Mutating a nanobody against a Macrococcus DUF4314 domain

The surface covered by the nanobody was a patch of β-strands and neighboring loops on a DUF4314 domain-containing protein from Macrococcus, where nonpolar side chains lay among charged ones. All structures were computed, and effects on binding were inferred from those models without being measured. Residues are numbered sequentially along each chain, not by an antibody scheme.

Target sequence: MMNMNRKRIEELKSEYPAGTFIVLNEMKGEPQMFSGLRGTVSKVDDLGQIHVNWENNSTLALNVDEDDFDVIGGVY

Starting nanobody: QVQLVESGGGLVQAGGSLRLSCAASGNVSNVKVAGWYRQTPGSQRELVATITGKPFSPAGNTNYVDSVKGRFTISGDNAKNTVYLQMSSLKPEDTAVYYCNLLKYDPVTGEYYDYWGQGTQVTVSS

Modelled complex:
């Protein structure tokens, strides 16, 4: 369970707007969620979870305090 | 800049094999992920396989989507800056344009960037 205050959640919504490209480094306990898996942020919810359209069709959300990921800055 | 050139596609009968190559030129430092993707007309590009850790090394960590596990092998060759996709037991459903991808960290900007090849056609006849 995420324990986040409202100010932190608004910061996350600003930092990870819909359309942000990301790459996963680690999501513990989820073998289908491997390092290098890509996704696109769909929203940050009111619990502070980052919802992602993953390229393996997973629906798992990111928790910034538990999961390791990076933003992709550009495509060439 | 990195440029990627895929090769090795072609026409093959079901049950056959092909080896795709992705030759990288330019600055290949700081590559986090190498991957193969494929796309059919009217569909989104889909992931096939990735190699992480040391993507141009036999010691890289490999991952596959379920539909290709046991049939496809991704590998790297550091001496040639090349990533391969060995495809065997090919099925008509594997027909697609195959794209090579590198995700590269740029320490100057602090950001990751995708690089894509132009694709190579694989056609599997029944």
């Amino acid at each position: 369970m995420m324990n986040m205050n409202r100010k932190r959640i608004e910061e996350l919504k600003s930092e990870y707007p819909a359309g942000t490209f990301i790459v996963l480094n680690e999501m513990k306990g989820e073998p289908q969620m491997f390092s290098g898996l890509r996704g696109t942020v769909s929203k940050v919810d009111d619990l502070g979870q980052i919802h992602v359209n993953w390229e393996n069709n997973s629906t798992l959300a990111l928790n910034v305090d538990e999961d390791d990921f990076d933003v992709i800055g550009g495509v060439y | 800049q990195v440029q990627l050139v895929e090769s090795g596609g072609g026409l093959v009968q079901a049950g056959g094999s092909l080896r795709l190559s992705c030759a990288a030129s330019g600055n290949v430092s700081n590559v986090k992920v190498a991957g193969w993707y494929r796309q059919t007309p009217g569909s989104q590009r889909e992931l096939v396989a990735t190699i992480t850790g040391k993507p141009f090394s036999p010691a890289g960590n490999t991952n596959y989507v379920d539909s290709v596990k046991g049939r496809f092998t991704i590998s790297g060759d550091n001496a040639k800056n090349t990533v391969y996709l060995q495809m065997s037991s090919l099925k008509p459903e594997d027909t697609a344009v195959y794209y090579c991808n590198l995700l590269k960290y740029d320490p100057v900007t602090g950001e990751y960037y995708d690089y894509w090849g132009q694709g190579t056609q694989v056609t599997v006849s029944s």

In the starting model, binder L103 in CDR3 lay against target V23, R38 and I72. Target R38 also formed a salt bridge with binder D114 and hydrogen bonds with binder N101 and Y37. Framework residues L47 and N63 rested on target F34, CDR1 reached target N25 and G36, and the end of CDR3 made backbone hydrogen bonds to the target's tail, G73 to Y76. Each variant was made from the best design so far, called the parent.

When S29D and Y105L were assessed together, the binder was predicted to perform like the parent. Neither position, in CDR1 and CDR3 respectively, had a steady target contact before or after, so the added charge and the lost ring had no evident partner to affect. A backbone hydrogen bond from binder W116 to target Y76 disappeared, and the starting design remained the parent.

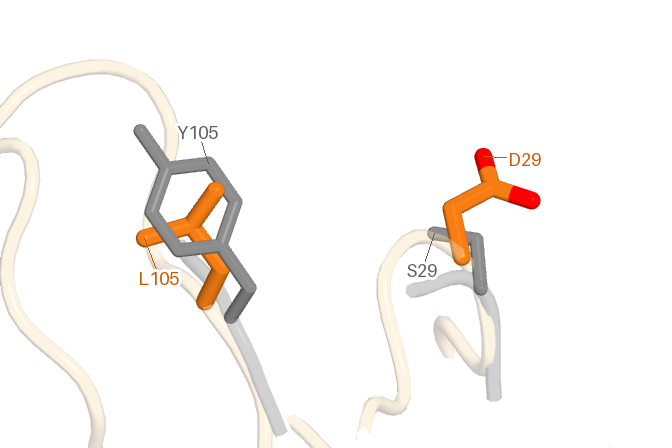
The sites of S29D and Y105L, with old side chains in gray and new ones in orange; target residues, blue in the close-ups, are too distant to appear here. Dashes in these pictures mark polar contacts in a single prediction; only those that persist from model to model count as bonds in the text.

The V33T/L102V variant was expected to bind on par with the parent. In CDR1, V33 had rested on target G36, whereas the similarly shaped but more polar threonine only grazed target R38. Position 102 in CDR3 brushed that arginine as either leucine or valine. Backbone bonds to target G74 and Y76 were also lost, apparently at little cost, and the mutations were not kept.

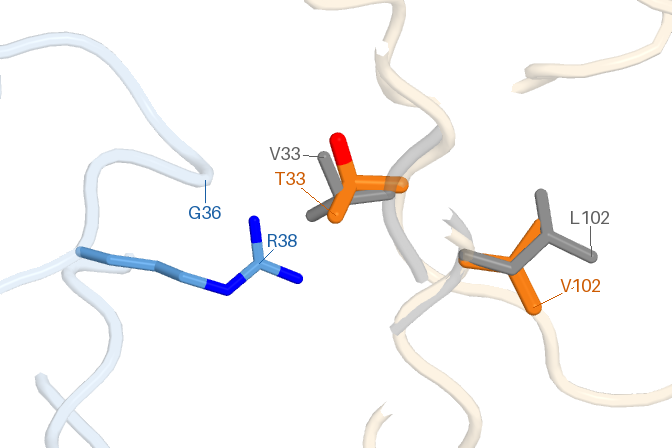
V33T and L102V beside target G36 and R38.

Next to the parent, the Y113R/Y115R variant bound about equally well in the prediction. Both CDR3 tyrosines had lain against the target's tail, but R113 merely skimmed it and R115 had no steady contact. Backbone bonds to the tail and the hydrogen bond from binder Y37 to target R38 were lost too. The pair was not adopted, though its tolerance suggested that aromatic packing on the tail was dispensable.

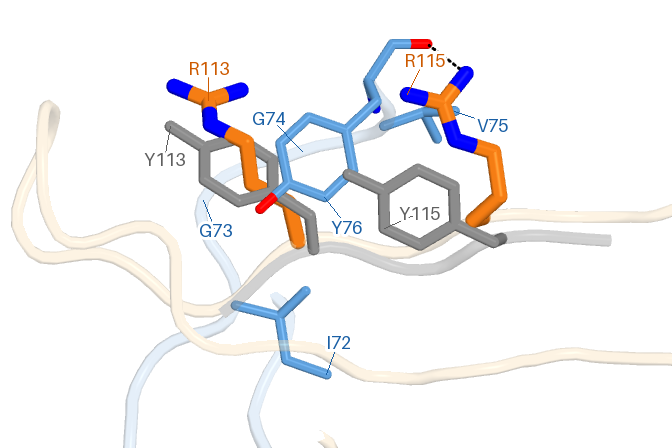
Y113R and Y115R along target residues I72 to Y76.

Assessment of N101D gave a binder that matched the parent in the model. The CDR3 asparagine's hydrogen bond to target R38 became a salt bridge, while binder Y112 lost its backbone bond to target G74. Aspartate suits arginine, but binder D114 already paired with this one, so a second negative charge may have added little. Asparagine was retained.

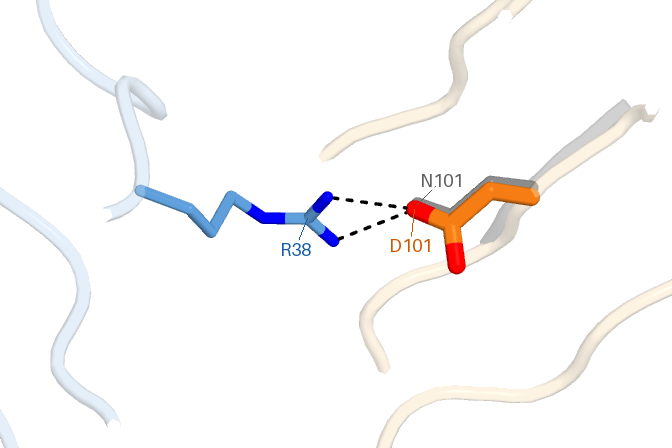
N101D next to target R38.

The L103F/Y113F variant was expected to bind more weakly than the parent. No reliable arrangement of the complex emerged, so its new contacts could not be read. Y113F removed only a hydroxyl beside the target's tail, whereas L103F put a rigid ring where leucine had fitted among target V23, R38 and I72. Crowding there was the likelier explanation, although the pair did not separate the effects.

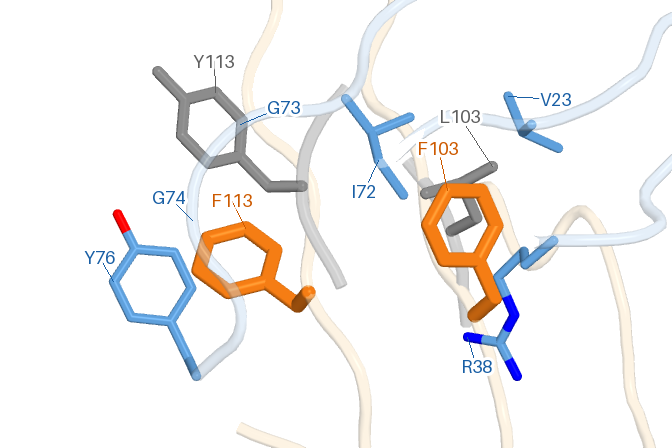
L103F and Y113F with target V23, R38, I72, G73, G74 and Y76.

Compared with the parent, the K32L/L103Y variant was predicted to bind far worse, and its position on the target was uncertain. Leucine could not replace the hydrogen bond from K32 in CDR1 to target N25, and tyrosine brought bulk and a hydroxyl to the largely nonpolar site of L103. Either change could have been responsible.

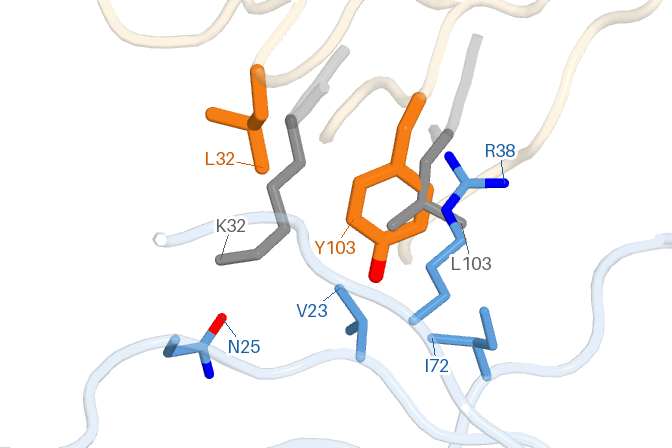
K32L and L103Y near target V23, N25, R38 and I72.

Tested together, L103E and D114Q left the binder far behind the parent in the calculation, with no dependable docking. Glutamate might in principle have paired with target R38, but it also placed a charge by target V23 and I72, where leucine had packed. Glutamine removed the charge behind the D114 salt bridge. The variant thus probably disturbed both the nonpolar and the electrostatic hold on this patch.

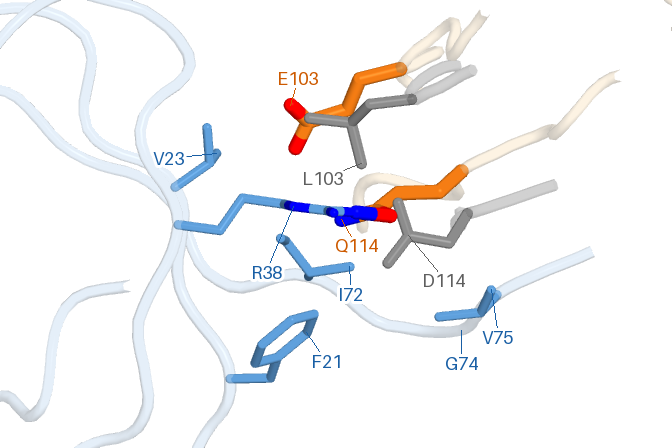
L103E and D114Q among target F21, V23, R38, I72, G74 and V75.

Weaker binding than the parent's was expected of the T52Q/Y112L variant, which could not be placed with confidence. T52 in CDR2 had lightly touched target S35 and G36, and Y112 in CDR3 had lain against target D70 while its backbone bonded to the tail. The longer glutamine may have fitted poorly, or leucine may have been an inadequate substitute for the broad ring.

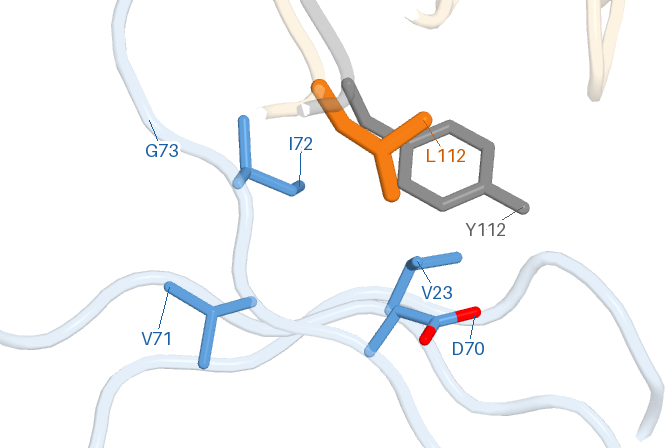
Y112L with target V23 and D70 to G73.

Relative to the parent, the T50S/Y113K variant also bound worse in the prediction and had no settled orientation. T50 in CDR2 had just reached target F34, and serine removed the methyl group that could meet a ring. Lysine gave up the tyrosine's packing on the tail. Since arginine had been tolerated at position 113, suspicion fell somewhat more on T50S.

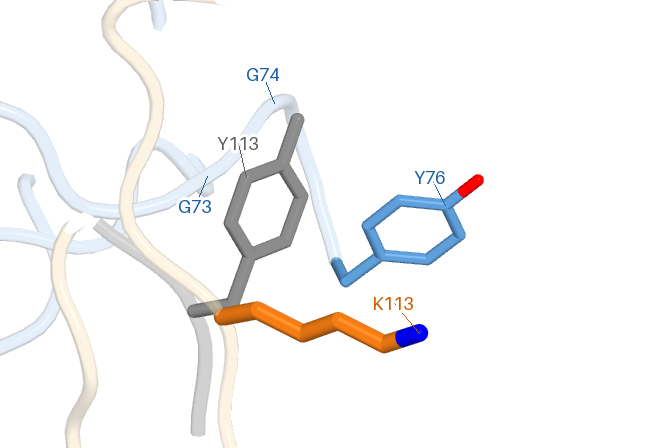
Y113K beside target G73, G74 and Y76.

With L103Y and D114S, the modelled binder fell far short of the parent and no trustworthy complex formed. Serine was too short and lacked the charge to reproduce the salt bridge to target R38, while tyrosine again enlarged the side chain facing target V23 and I72. The cost of each remained unknown.

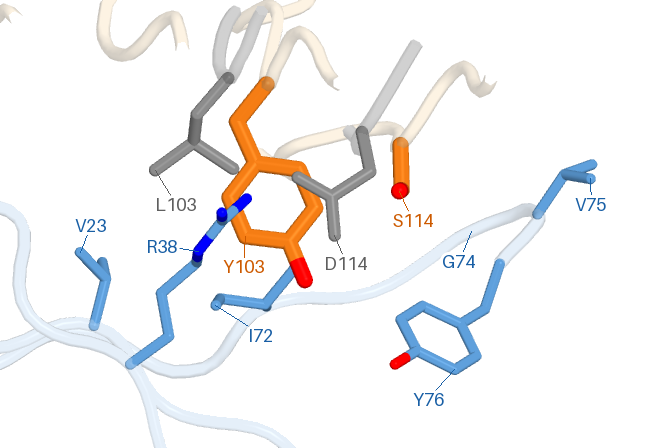
L103Y and D114S with target V23, R38, I72 and G74 to Y76.

The T50W variant was expected to bind much more weakly than the parent. Its contacts could not be established, but this single mutation tied the loss to position 50. Threonine had made only a glancing contact with target F34. Although tryptophan can stack on phenylalanine, the gap here was presumably too small for its double ring.

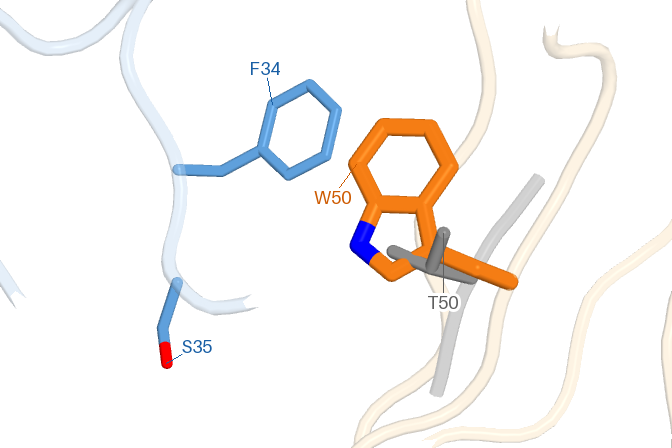
T50W facing target F34 and S35.

Beside the parent, the P107A variant bound about as well in the model. Neither proline nor alanine at this CDR3 position touched the target steadily, and the only bond lost ran from the backbone of binder Y112 to target G74. The loop apparently did not depend on the proline's rigidity, but the parent stayed unchanged.

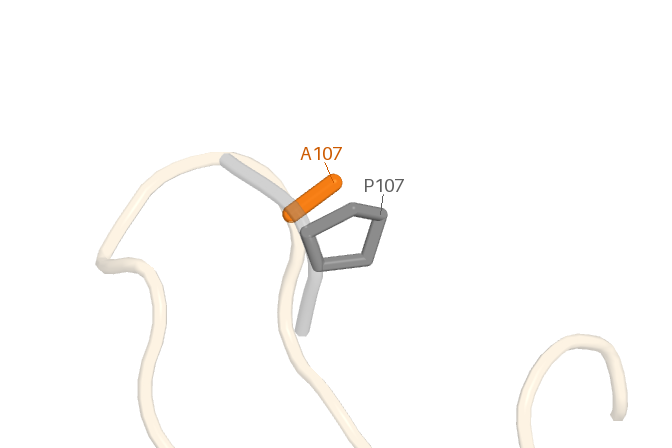
The site of P107A, with no target residue near enough to be drawn.

On assessment, L103Y with D114N was predicted to underperform the parent by a wide margin, again without a credible binding geometry. Asparagine kept the size of aspartate but could not form a salt bridge with target R38. Preserving that shape was not enough with tyrosine at position 103, which had now accompanied a large loss with each of its partner mutations.

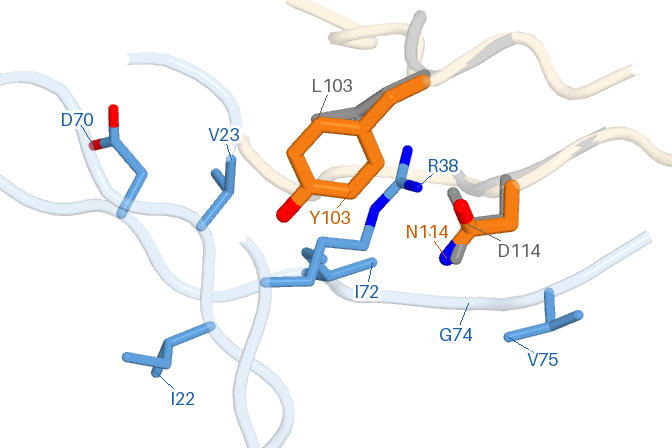
L103Y and D114N laid onto the parent's pose, near target V23, R38, D70 and I72.

The V28I/P55I variant was expected to bind much as the parent did. These CDR1 and CDR2 positions had no lasting target contact with either their old or new side chains. The extra nonpolar surface seemed to have nothing to rest against, and neither mutation was carried forward.

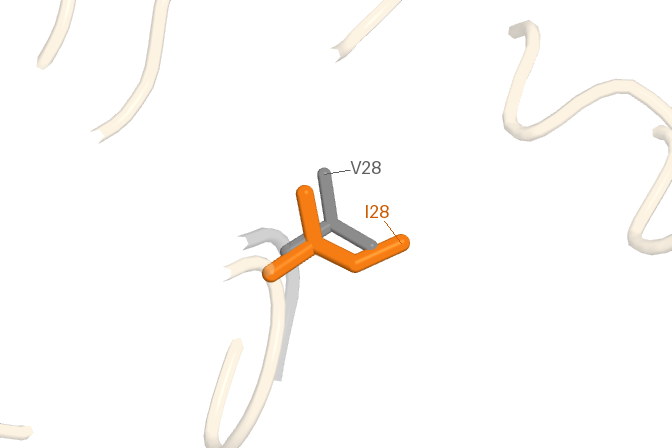
The site of V28I, with no target residue close enough to appear.

Next to the parent, the E111L/Y113R variant bound better in the prediction. E111 and Y113 in CDR3 had both rested on the target's tail, yet neither replacement touched the target steadily. Binder Y112 lost its backbone bonds to target G73 and G74 and gained a hydrogen bond to target D70, while binder Y37 lost its bond to target R38. The mutated residues' own contacts did not explain the gain. CDR3 may have settled more favorably against D70, and removing a negative charge while adding a positive one may have suited that acidic neighbor. Neither mutation could be credited alone, and the double mutant became the parent.

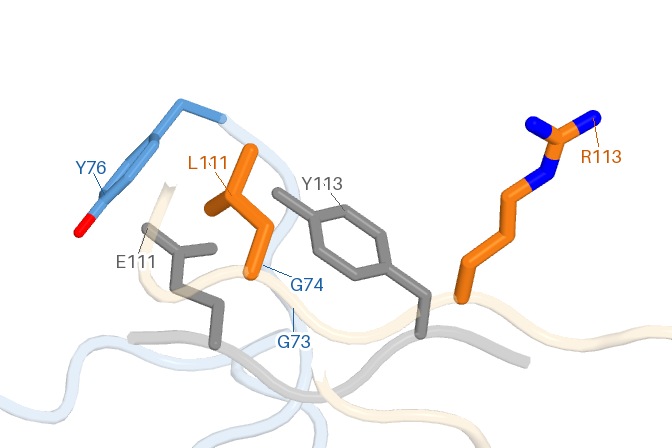
E111L and Y113R near target G73, G74 and Y76.

When T50V was assessed, the binder was predicted to outperform this new parent by a large margin. Threonine had only grazed target F34, S35 and G36, whereas valine sat firmly against F34. Valine has nearly the same shape, with a methyl in place of the hydroxyl, so it probably offered the ring a wholly nonpolar surface without the crowding inferred for tryptophan. T50V joined E111L and Y113R in the parent.

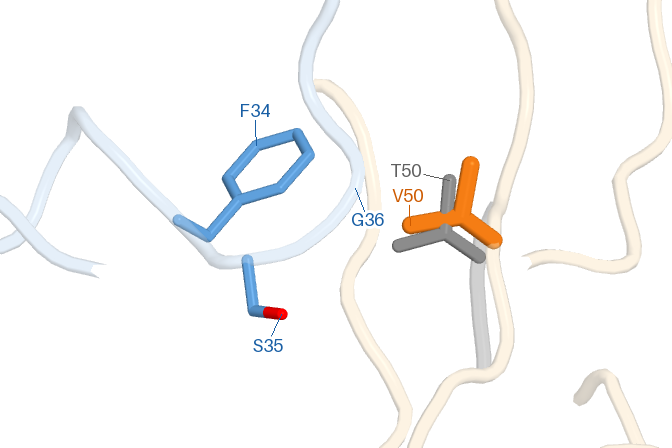
T50V with target F34, S35 and G36.

The T52I variant was expected to bind far more weakly than that parent, and its placement became unreliable. By now T52 lay against target S35 and formed a hydrogen bond with it. Isoleucine kept the branching but added bulk and removed the hydroxyl. A small polar residue seemed to suit this site, consistent with the earlier loss when the longer glutamine was present.

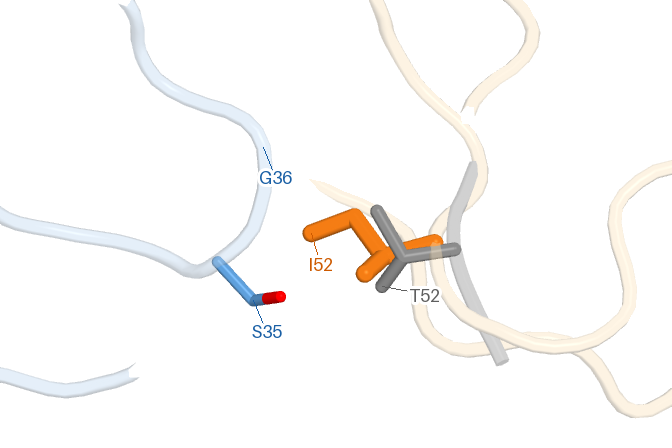
T52I laid onto the parent's pose, beside target S35 and G36.

Against the parent, the V50A/Y112F variant bound far worse in the calculation and yielded no convincing complex. Alanine shortened the side chain that had packed on target F34. Phenylalanine kept the ring that had lain on target D70 and I72, but had no hydroxyl to offer D70. Both were plausible losses, and their shares could not be separated.

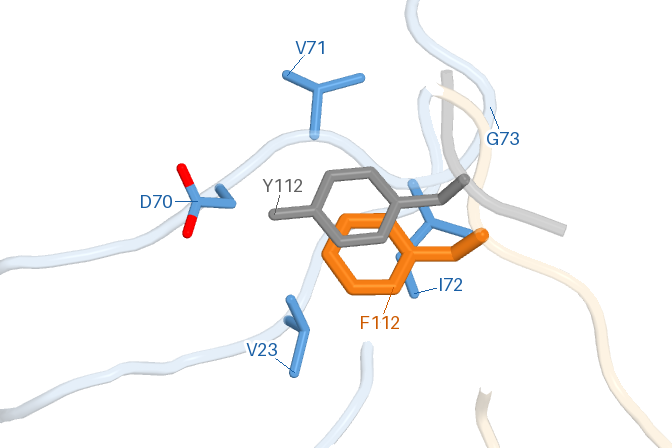
Y112F with target V23 and D70 to G73.

With V50L and L103R, the binder was predicted to fall far below the parent, and its contacts were unresolved. Leucine at position 50 remained nonpolar but was longer and differently branched than valine, so it may have fitted target F34 poorly. Arginine at position 103 put a positive charge beside target R38 and the nonpolar V23 and I72, an unfavorable setting on both counts. Neither effect was isolated.

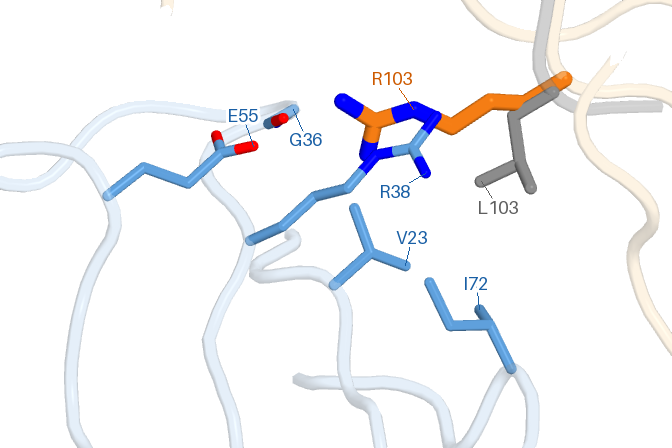
L103R laid onto the parent's pose, among target V23, G36, R38, E55 and I72.

The best design carried T50V, E111L and Y113R. It was predicted to bind far better than the starting nanobody, although its modelled interface was only moderately certain.

Final nanobody: QVQLVESGGGLVQAGGSLRLSCAASGNVSNVKVAGWYRQTPGSQRELVAVITGKPFSPAGNTNYVDSVKGRFTISGDNAKNTVYLQMSSLKPEDTAVYYCNLLKYDPVTGLYRDYWGQGTQVTVSS

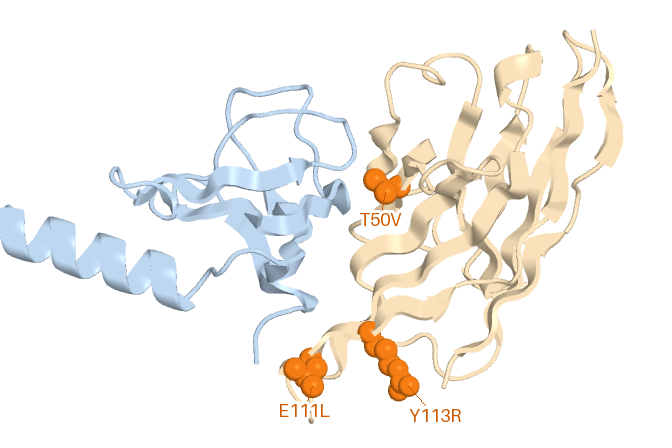
The final complex, with the target in pale blue, the binder in pale orange and the side chains that differ from the start as orange spheres.

For this target, the predictions favored small, closely fitted side chains at the F34–S35 loop. The clearest evidence was for valine at binder position 50, which joined L47 and N63 against target F34, and for threonine at position 52, which bonded to target S35. Tryptophan at 50 and isoleucine at 52 were each strongly disfavored on their own.

On the strands, the models favored binder L103 against target V23, R38 and I72, with acidic D114 and polar N101 engaging R38. Binder Y112 and K32 both met target D70, and K32 also reached target V23 and N25. Binder V33 covered target G36, and Y37 bonded to target E55. Aromatic or charged residues at 103, loss of the charge at 114, and replacement of K32 or Y112 all accompanied weaker predicted binding, though only in double mutants. Packing on the target's tail appeared expendable, and mutations at positions that never touched the target brought no predicted gain.